# Substitutions in a minibinder against a putative acetyltransferase

The target is a putative acetyltransferase from Rhodospirillales.

Target sequence: MTETGITIAIEEKIAPEVKALLDASDAFFADLYPPESNHLVDVSALEAADVTFFVARISGRAVGCGGYLNKGQYGEIKRLFVGSEGRGRKVGRLLMQAIIDHAQQAKLPCLKLEMGPSQPEAEALYQSLGFAETGPFGDYREDPYSLFMEKTL

Starting binder sequence: VEEFVRLRNPSKSFAEYIREMLEWLHNVEGFEGEFSFYPDDETGETEVVISKEAWERILRYAIIIR

Predicted structure:
């Protein structure tokens, strides 16, 4: 599933340039969430067997990443980030579609996500892919800093 | 008085992302935005300071999930 020059592939071992993308995204979460609400997942957790982690590349350069954690009754989307070079090339849509397709093949009943405030382009992307606003799931609680969305698969 | 967002010891990749996003915003929206690095004299650590308006514009286009 490729836009011109863009590849999306599962990566089981997080490469150094992918770690750089994750490090860039971490700064957002320190601002978007109060410390008591911050649920960061470290890089080693993304290499776990119940995580499927995708990397988007253009000419070998990592331009975005994201994955999901298989929780049995749903998949939770984790660590999605589109870098500056990926902007305007539908990298976010391609990553989300890869996650959706893989979760469907794995027979998951739905995908869920939590997102922070003030990201209307991201919210619009998720809505265009069939995600709709829902309540907290798993260990999440109602929180003014969190928007919860789900897509039935 | 303009409000600011202050980010402690950002990664090099984050600083590069912000610079590139501000350049893009200038090119497509004419937005004049900058960010600054400041050392913390007590710790030797750095800090990124960016106006709240610039930060909000970057967030508008951000696609991130923790």
């Amino acid at each position: 599933m490729t836009e011109t020059g863009i590849t999306i592939a599962i990566e089981e071992k997080i490469a150094p340039e992918v770690k750089a993308l994750l490090d860039a995204s971490d700064a957002f979460f320190a601002d978007l969430y109060p410390p008591e609400s911050n649920h960061l997942v470290d890089v080693s957790a993304l290499e776990a067997a119940d995580v499927t982690f995708f990397v988007a590349r253009i000419s070998g350069r990592a331009v975005g990443c994201g994955g999901y954690l298989n929780k049995g009754q749903y998949g939770e989307i984790k660590r999605l980030f589109v870098g500056s070079e990926g902007r305007g090339r539908k990298v976010g849509r391609l990553l989300m579609q890869a996650i959706i397709d893989h979760a469907q093949q794995a027979k998951l009943p739905c995908l869920k996500l939590e997102m922070g405030p003030s990201q209307p382009e991201a919210e619009a992307l998720y809505q265009s892919l069939g995600f709709a606003e829902t309540g907290p799931f798993g260990d999440y609680r109602e929180d003014p800093y969190s928007l919860f969305m789900e897509k039935t698969l | 008085v303009e409000e600011f967002v202050r980010l402690r010891n950002p990664s090099k990749s984050f600083a590069e992302y912000i610079r590139e996003m501000l350049e893009w915003l200038h090119n497509v929206e004419g937005f004049e935005g900058e960010f600054s690095f400041y050392p913390d004299d007590e710790t030797g650590e750095t800090e990124v300071v960016i106006s709240k308006e610039a930060w909000e514009r970057i967030l508008r286009y951000a696609i991130i999930i923790r």

Every structure and outcome here is computed, and none has been measured in a laboratory.

## Design 1

Our model estimates that Y17F, A62N and I64L together greatly diminish binding. In the starting binder, Tyr17 and Ile64 both touch the target's Phe28 and Phe81, while Ala62 only grazes the surface. The variant cannot be placed reliably, so the contacts do not identify a cause.

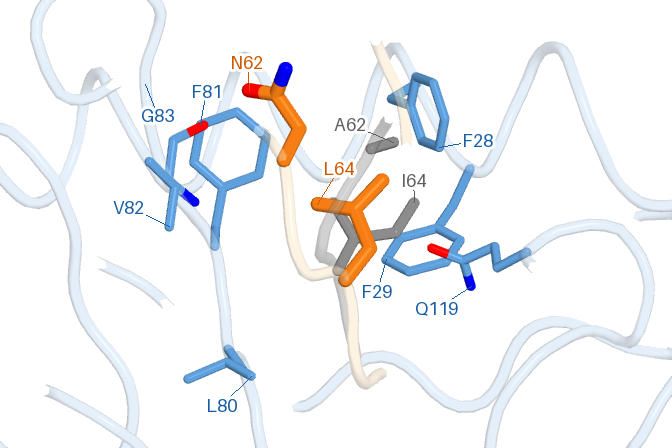
I64L and A62N near target Phe28, Phe29 and Phe81, with old side chains gray, new ones orange and target residues blue. Here and below, any dashes link polar atoms that lie close in one sampled model; the text follows the consensus of the predictions, so the two can differ.

## Design 2

Bearing W24I and L59K, the binder is predicted to bind far less strongly. Its Trp24 originally rests against target Arg87, and its Leu59 against target Phe28 and Leu32. No dependable pose emerges, and the two effects cannot be separated.

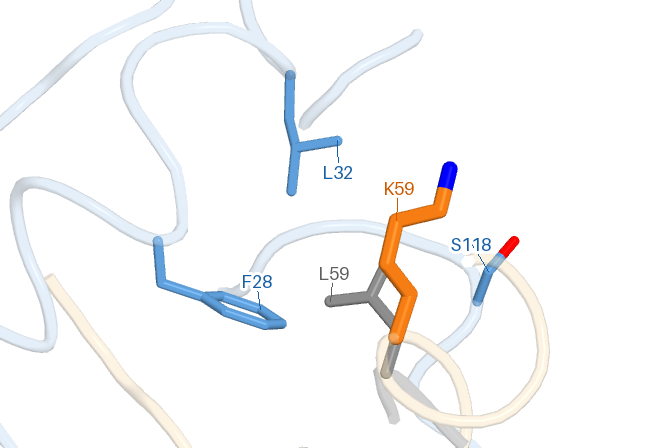
L59K near target Phe28 and Leu32.

## Design 3

For S13L, I64M and I65Y, the prediction is much weaker binding, with an uncertain pose. Leucine removes the hydroxyl of binder Ser13, which hydrogen-bonds to the backbone of target Ala20. Binder Ile65 sits among target Ile77, Leu80, Leu113 and Tyr126, where tyrosine may be too bulky.

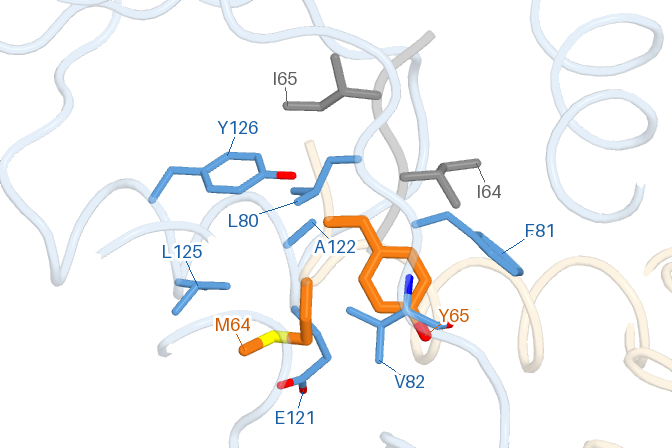
I65Y and I64M, overlaid on the earlier pose, near target Leu80, Phe81 and Tyr126.

## Design 4

The computed outcome for S11Y, I65D and R66T is a large loss, again without a reliable pose. Aspartate would bring charge into the hydrophobic site of binder Ile65. Threonine cannot reproduce the salt bridge from binder Arg66 to target Glu114. Either could be costly.

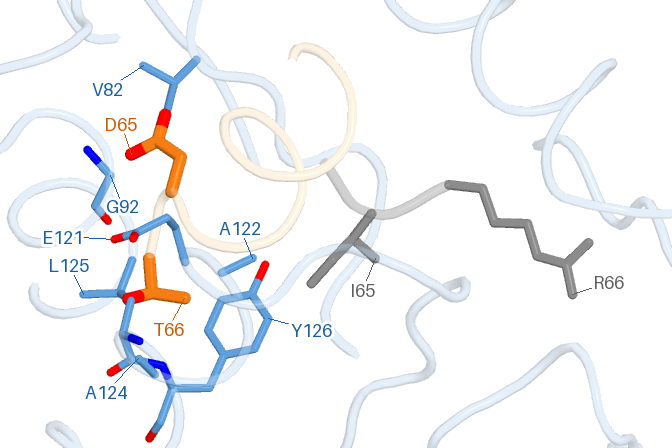
R66T and I65D, overlaid on the earlier pose, near target Val82, Ala122 and Leu125.

## Design 5

The model estimates that S11P, E20D and A62L boost binding. Binder Pro11 keeps the contact with target Asp23, and Asp20 keeps the hydrogen bond to target Ser84. Leu62 lies against target Phe28, which alanine scarcely reached. Elsewhere, binder Ile18 also meets Phe28, Leu7 meets target Ala27, and Ile64 trades target Gln119 for Ser25.

Fuller burial of the Phe28 ring is a plausible explanation, although no substitution is isolated. All three are carried forward in the running best.

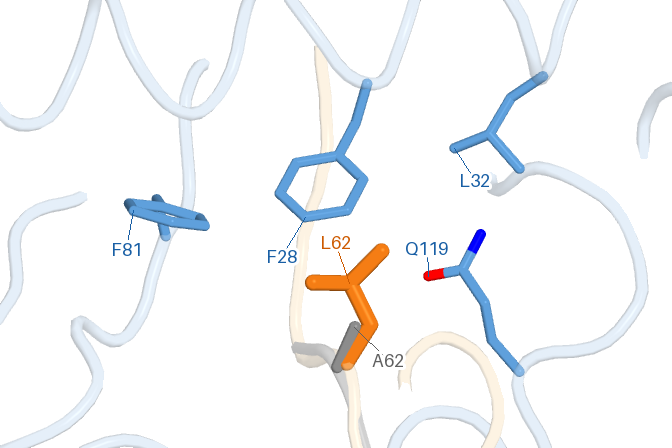
A62L near target Phe28, Leu32 and Phe81.

## Design 6

With D20M and L59F, the binder is expected to bind much less strongly, and its placement is doubtful. Methionine gives up the carboxylate that bonds to target Ser84, while phenylalanine may crowd target Phe28 and Leu32.

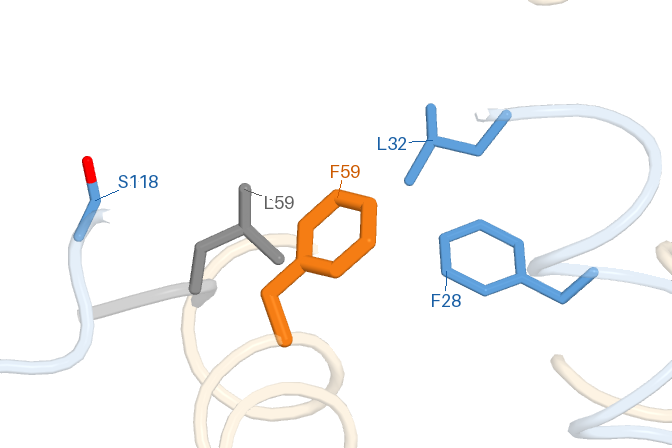
L59F near target Phe28 and Leu32.

## Design 7

The prediction for F14L and W55V is weaker binding than the running best. Binder Leu14 retains phenylalanine's contacts with target Ala24, Ala27 and Phe28. Val55, however, touches target Leu32, abandoning tryptophan's contact with Phe28 and its hydrogen bond to target Asp31. Binder Ile18 also leaves Phe28, suggesting that poorer coverage of this ring contributes.

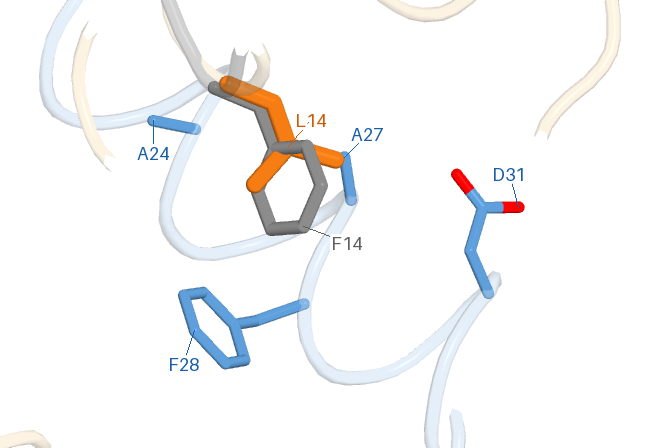
F14L near target Ala24, Ala27 and Phe28.

## Design 8

Against the running best, F14K, L62A and R66K give a large predicted loss. No pose is trustworthy, but each substitution has a possible cost. Lys14 brings charge to a nonpolar target patch, and Ala62 shortens a side chain covering target Phe28. Lys66 stays positive but lacks arginine's broad hydrogen-bonding group.

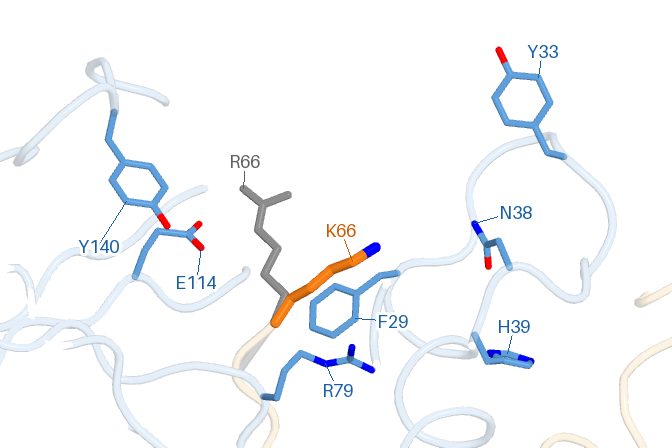
R66K near target Phe29, Tyr33 and Glu114.

## Design 9

Our model estimates that W24I and W55L diminish binding. Binder Ile24 still touches target Arg87. Leu55, like valine before it, meets target Leu32 in place of Phe28 and Asp31. The repeated pattern suggests that an aliphatic side chain replaces the ring at position 55 poorly.

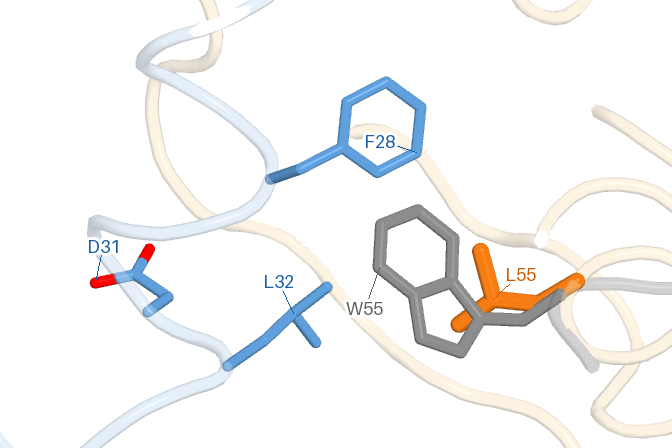
W55L near target Phe28, Asp31 and Leu32.

## Design 10

Carrying I64V and I65V, the binder is predicted to bind with about the same strength. Val64 keeps target Phe29 and Phe81 but loses Ser25 and Phe28. Val65 keeps target Ile77 and Leu80 but loses Leu113 and Tyr126.

The binder's backbone hydrogen bonds to target Arg79 and Leu80 survive. Valine is β-branched and suits a strand, which may explain the tolerance. The running best retains both isoleucines.

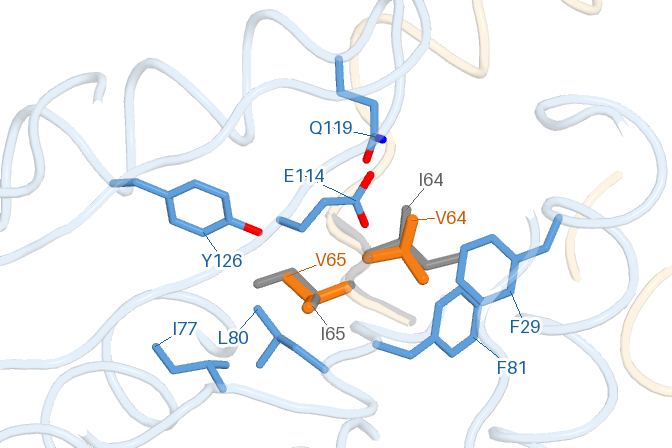
I65V and I64V near target Phe29, Ile77, Leu80 and Phe81.

## Design 11

For M21Y and I63Y, predicted binding falls sharply and the pose is unresolved. Binder Met21 had touched target Ser84 and Arg87. Ile63 had fitted among target Leu80, Val82, Ala122 and Leu125, where a larger ring might disrupt its backbone pairing with Val82.

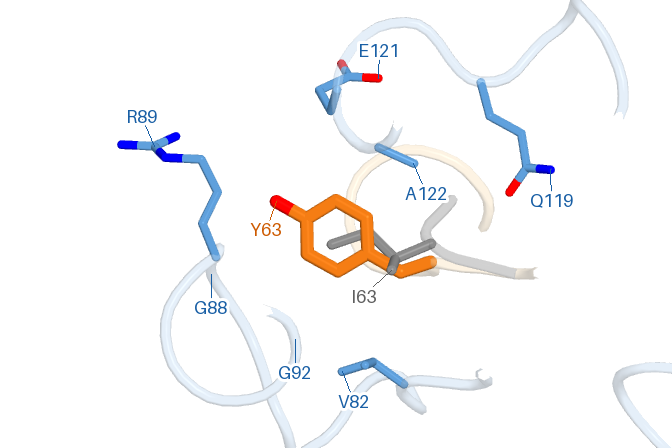
I63Y near target Val82, Glu121 and Ala122.

## Design 12

The computed outcome for P10Q and W55F is a gain over the running best. Binder Gln10 only brushes target Ala27, where proline had no stable contact. Phe55 keeps tryptophan's contacts with target Phe28 and Asp31 but loses the hydrogen bond.

The ring thus seems to matter more than that bond, though the contacts do not explain the gain itself. Both substitutions are carried forward.

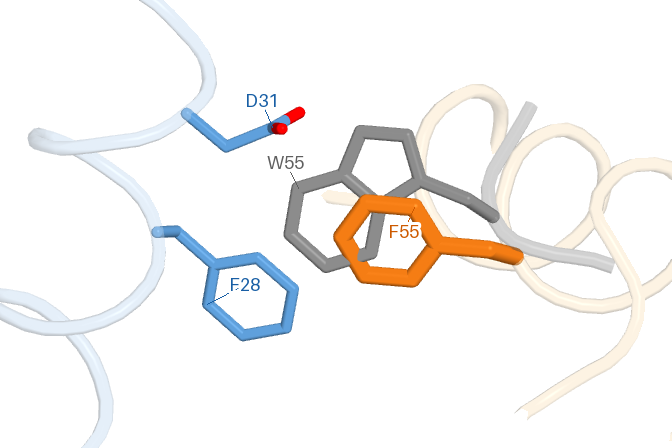
W55F near target Phe28 and Asp31.

## Design 13

The model estimates that S13A, M21P and F55I greatly diminish binding. Binder Ala13 loses the hydrogen bond to target Ala20. Pro21 leaves target Ser84 and Arg87 and may distort the first helix, whose Tyr17 also loses target Phe28. Ile55 keeps Phe28 but trades target Asp31 for Leu32. Any of these could contribute.

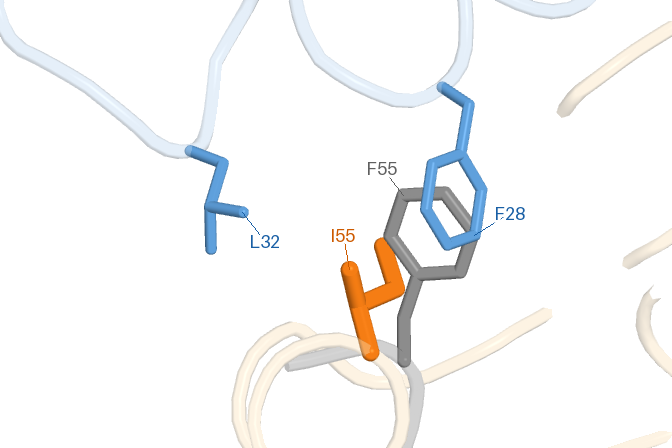
F55I near target Phe28 and Leu32, with the old binder overlaid on the new pose.

## Design 14

Bearing D20E and R66E, the binder is predicted to bind far less strongly, with no settled pose. Glu20 already bonded to target Ser84 in the starting design, so suspicion falls on Glu66. It would replace the salt bridge to target Glu114 with a pair of like charges.

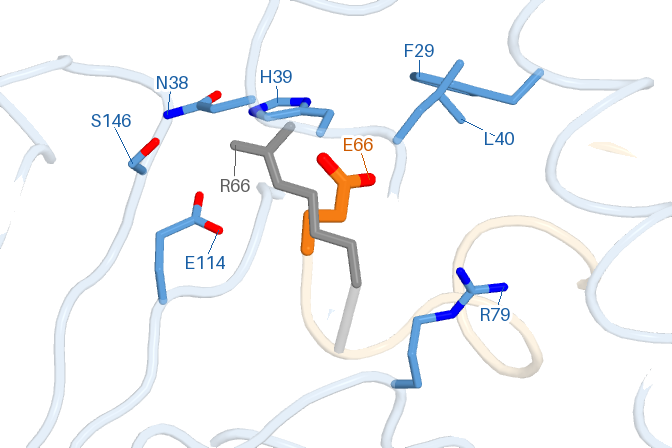
R66E near target Phe29, Arg79 and Glu114.

## Design 15

For V1M and L59K, the prediction is improved binding. Binder residue 1 makes no lasting target contact before or after. Lys59 gives up target Leu32, keeps Phe28 and forms a salt bridge with Asp31, while binder Pro11 gains target Ala27.

Lysine plausibly suits this site because its hydrocarbon stem can lie against the ring while its amine reaches the acid. The same substitution accompanied a large loss in Design 2, so its partners or the surrounding sequence appear to matter. Both substitutions join the running best.

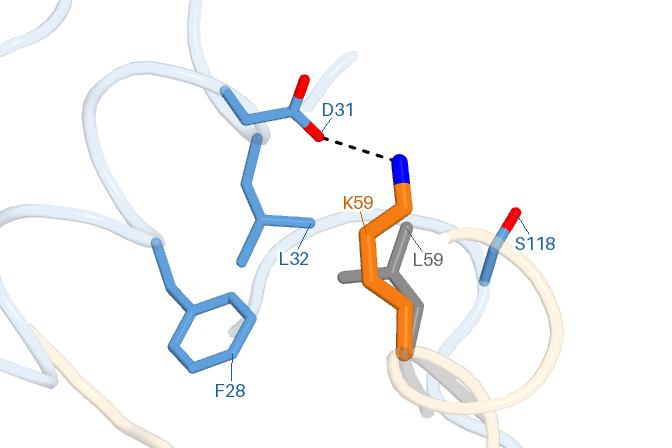
L59K near target Phe28, Asp31 and Leu32.

## Design 16

The modelled outcome for W24S and R66N is a large loss, and the binder's position is uncertain. Serine offers target Arg87 much less surface than tryptophan. Asparagine is short and neutral, and cannot form a salt bridge with target Glu114.

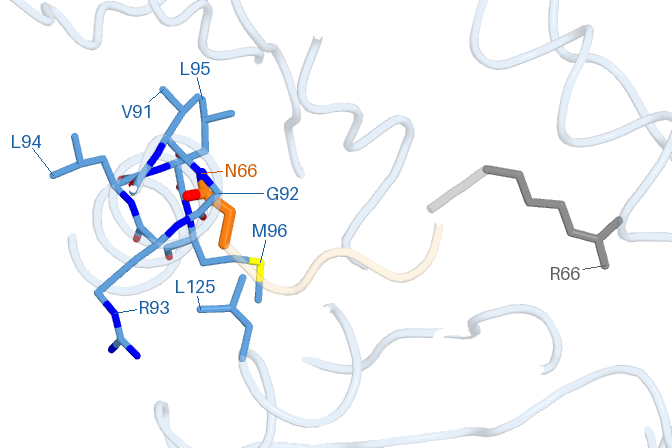
R66N, overlaid on the earlier pose, near target Gly92, Leu95 and Leu125.

## Design 17

Our model estimates that S13E and K59L greatly diminish binding. Binder Glu13 loses the hydrogen bond to target Ala20 and brings negative charge close to target Asp23. Leu59 regains target Leu32 but forfeits the salt bridge to Asp31. Both changes plausibly worsen the match to this acidic helix.

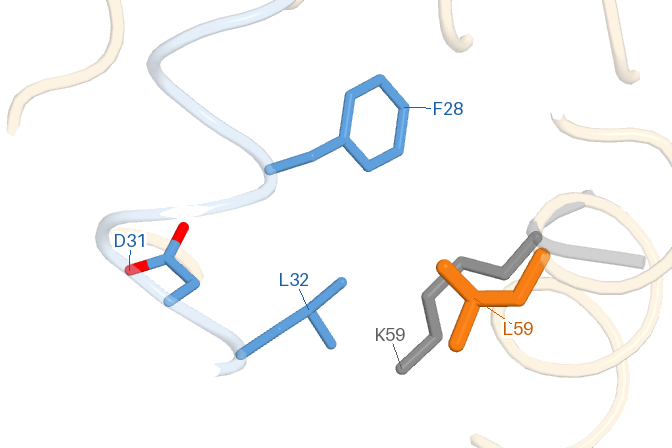
K59L near target Phe28, Asp31 and Leu32.

## What the target wants from a binder

Design 15 is the best overall, with a confidently modelled interface and far better predicted binding than the start. It carries V1M, P10Q, S11P, E20D, W55F, L59K and A62L.

Final binder sequence: MEEFVRLRNQPKSFAEYIRDMLEWLHNVEGFEGEFSFYPDDETGETEVVISKEAFERIKRYLIIIR

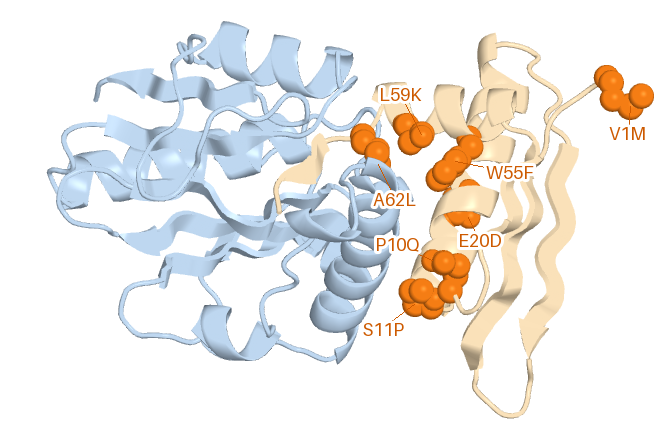
The final complex, with the target pale blue, the binder pale orange and side chains that differ from the start as orange spheres.

Because substitutions were made in groups, preferences at single positions are inferences. The predictions favor a β-branched hydrophobic strand at binder positions 63–65, pairing with the backbone of target Arg79, Leu80 and Val82. Isoleucine suits it, and valine is tolerated at 64 and 65. Arg66 should follow, reaching target Glu114, since every design replacing it fares much worse.

Around target Phe28, the predictions favor nonpolar cover from binder Phe14, Tyr17, Ile18 and Leu62, an aromatic ring at 55, and Lys59 reaching target Asp31. Along the binder's first helix, they favor Ser13 bonding to target Ala20, an acid at 20 bonding to target Ser84, and Met21 and Trp24 against target Arg87.

The predictions argue against tyrosine at binder positions 63 or 65, negative charge at 13, 65 or 66, aliphatic residues at 55, and proline at 21.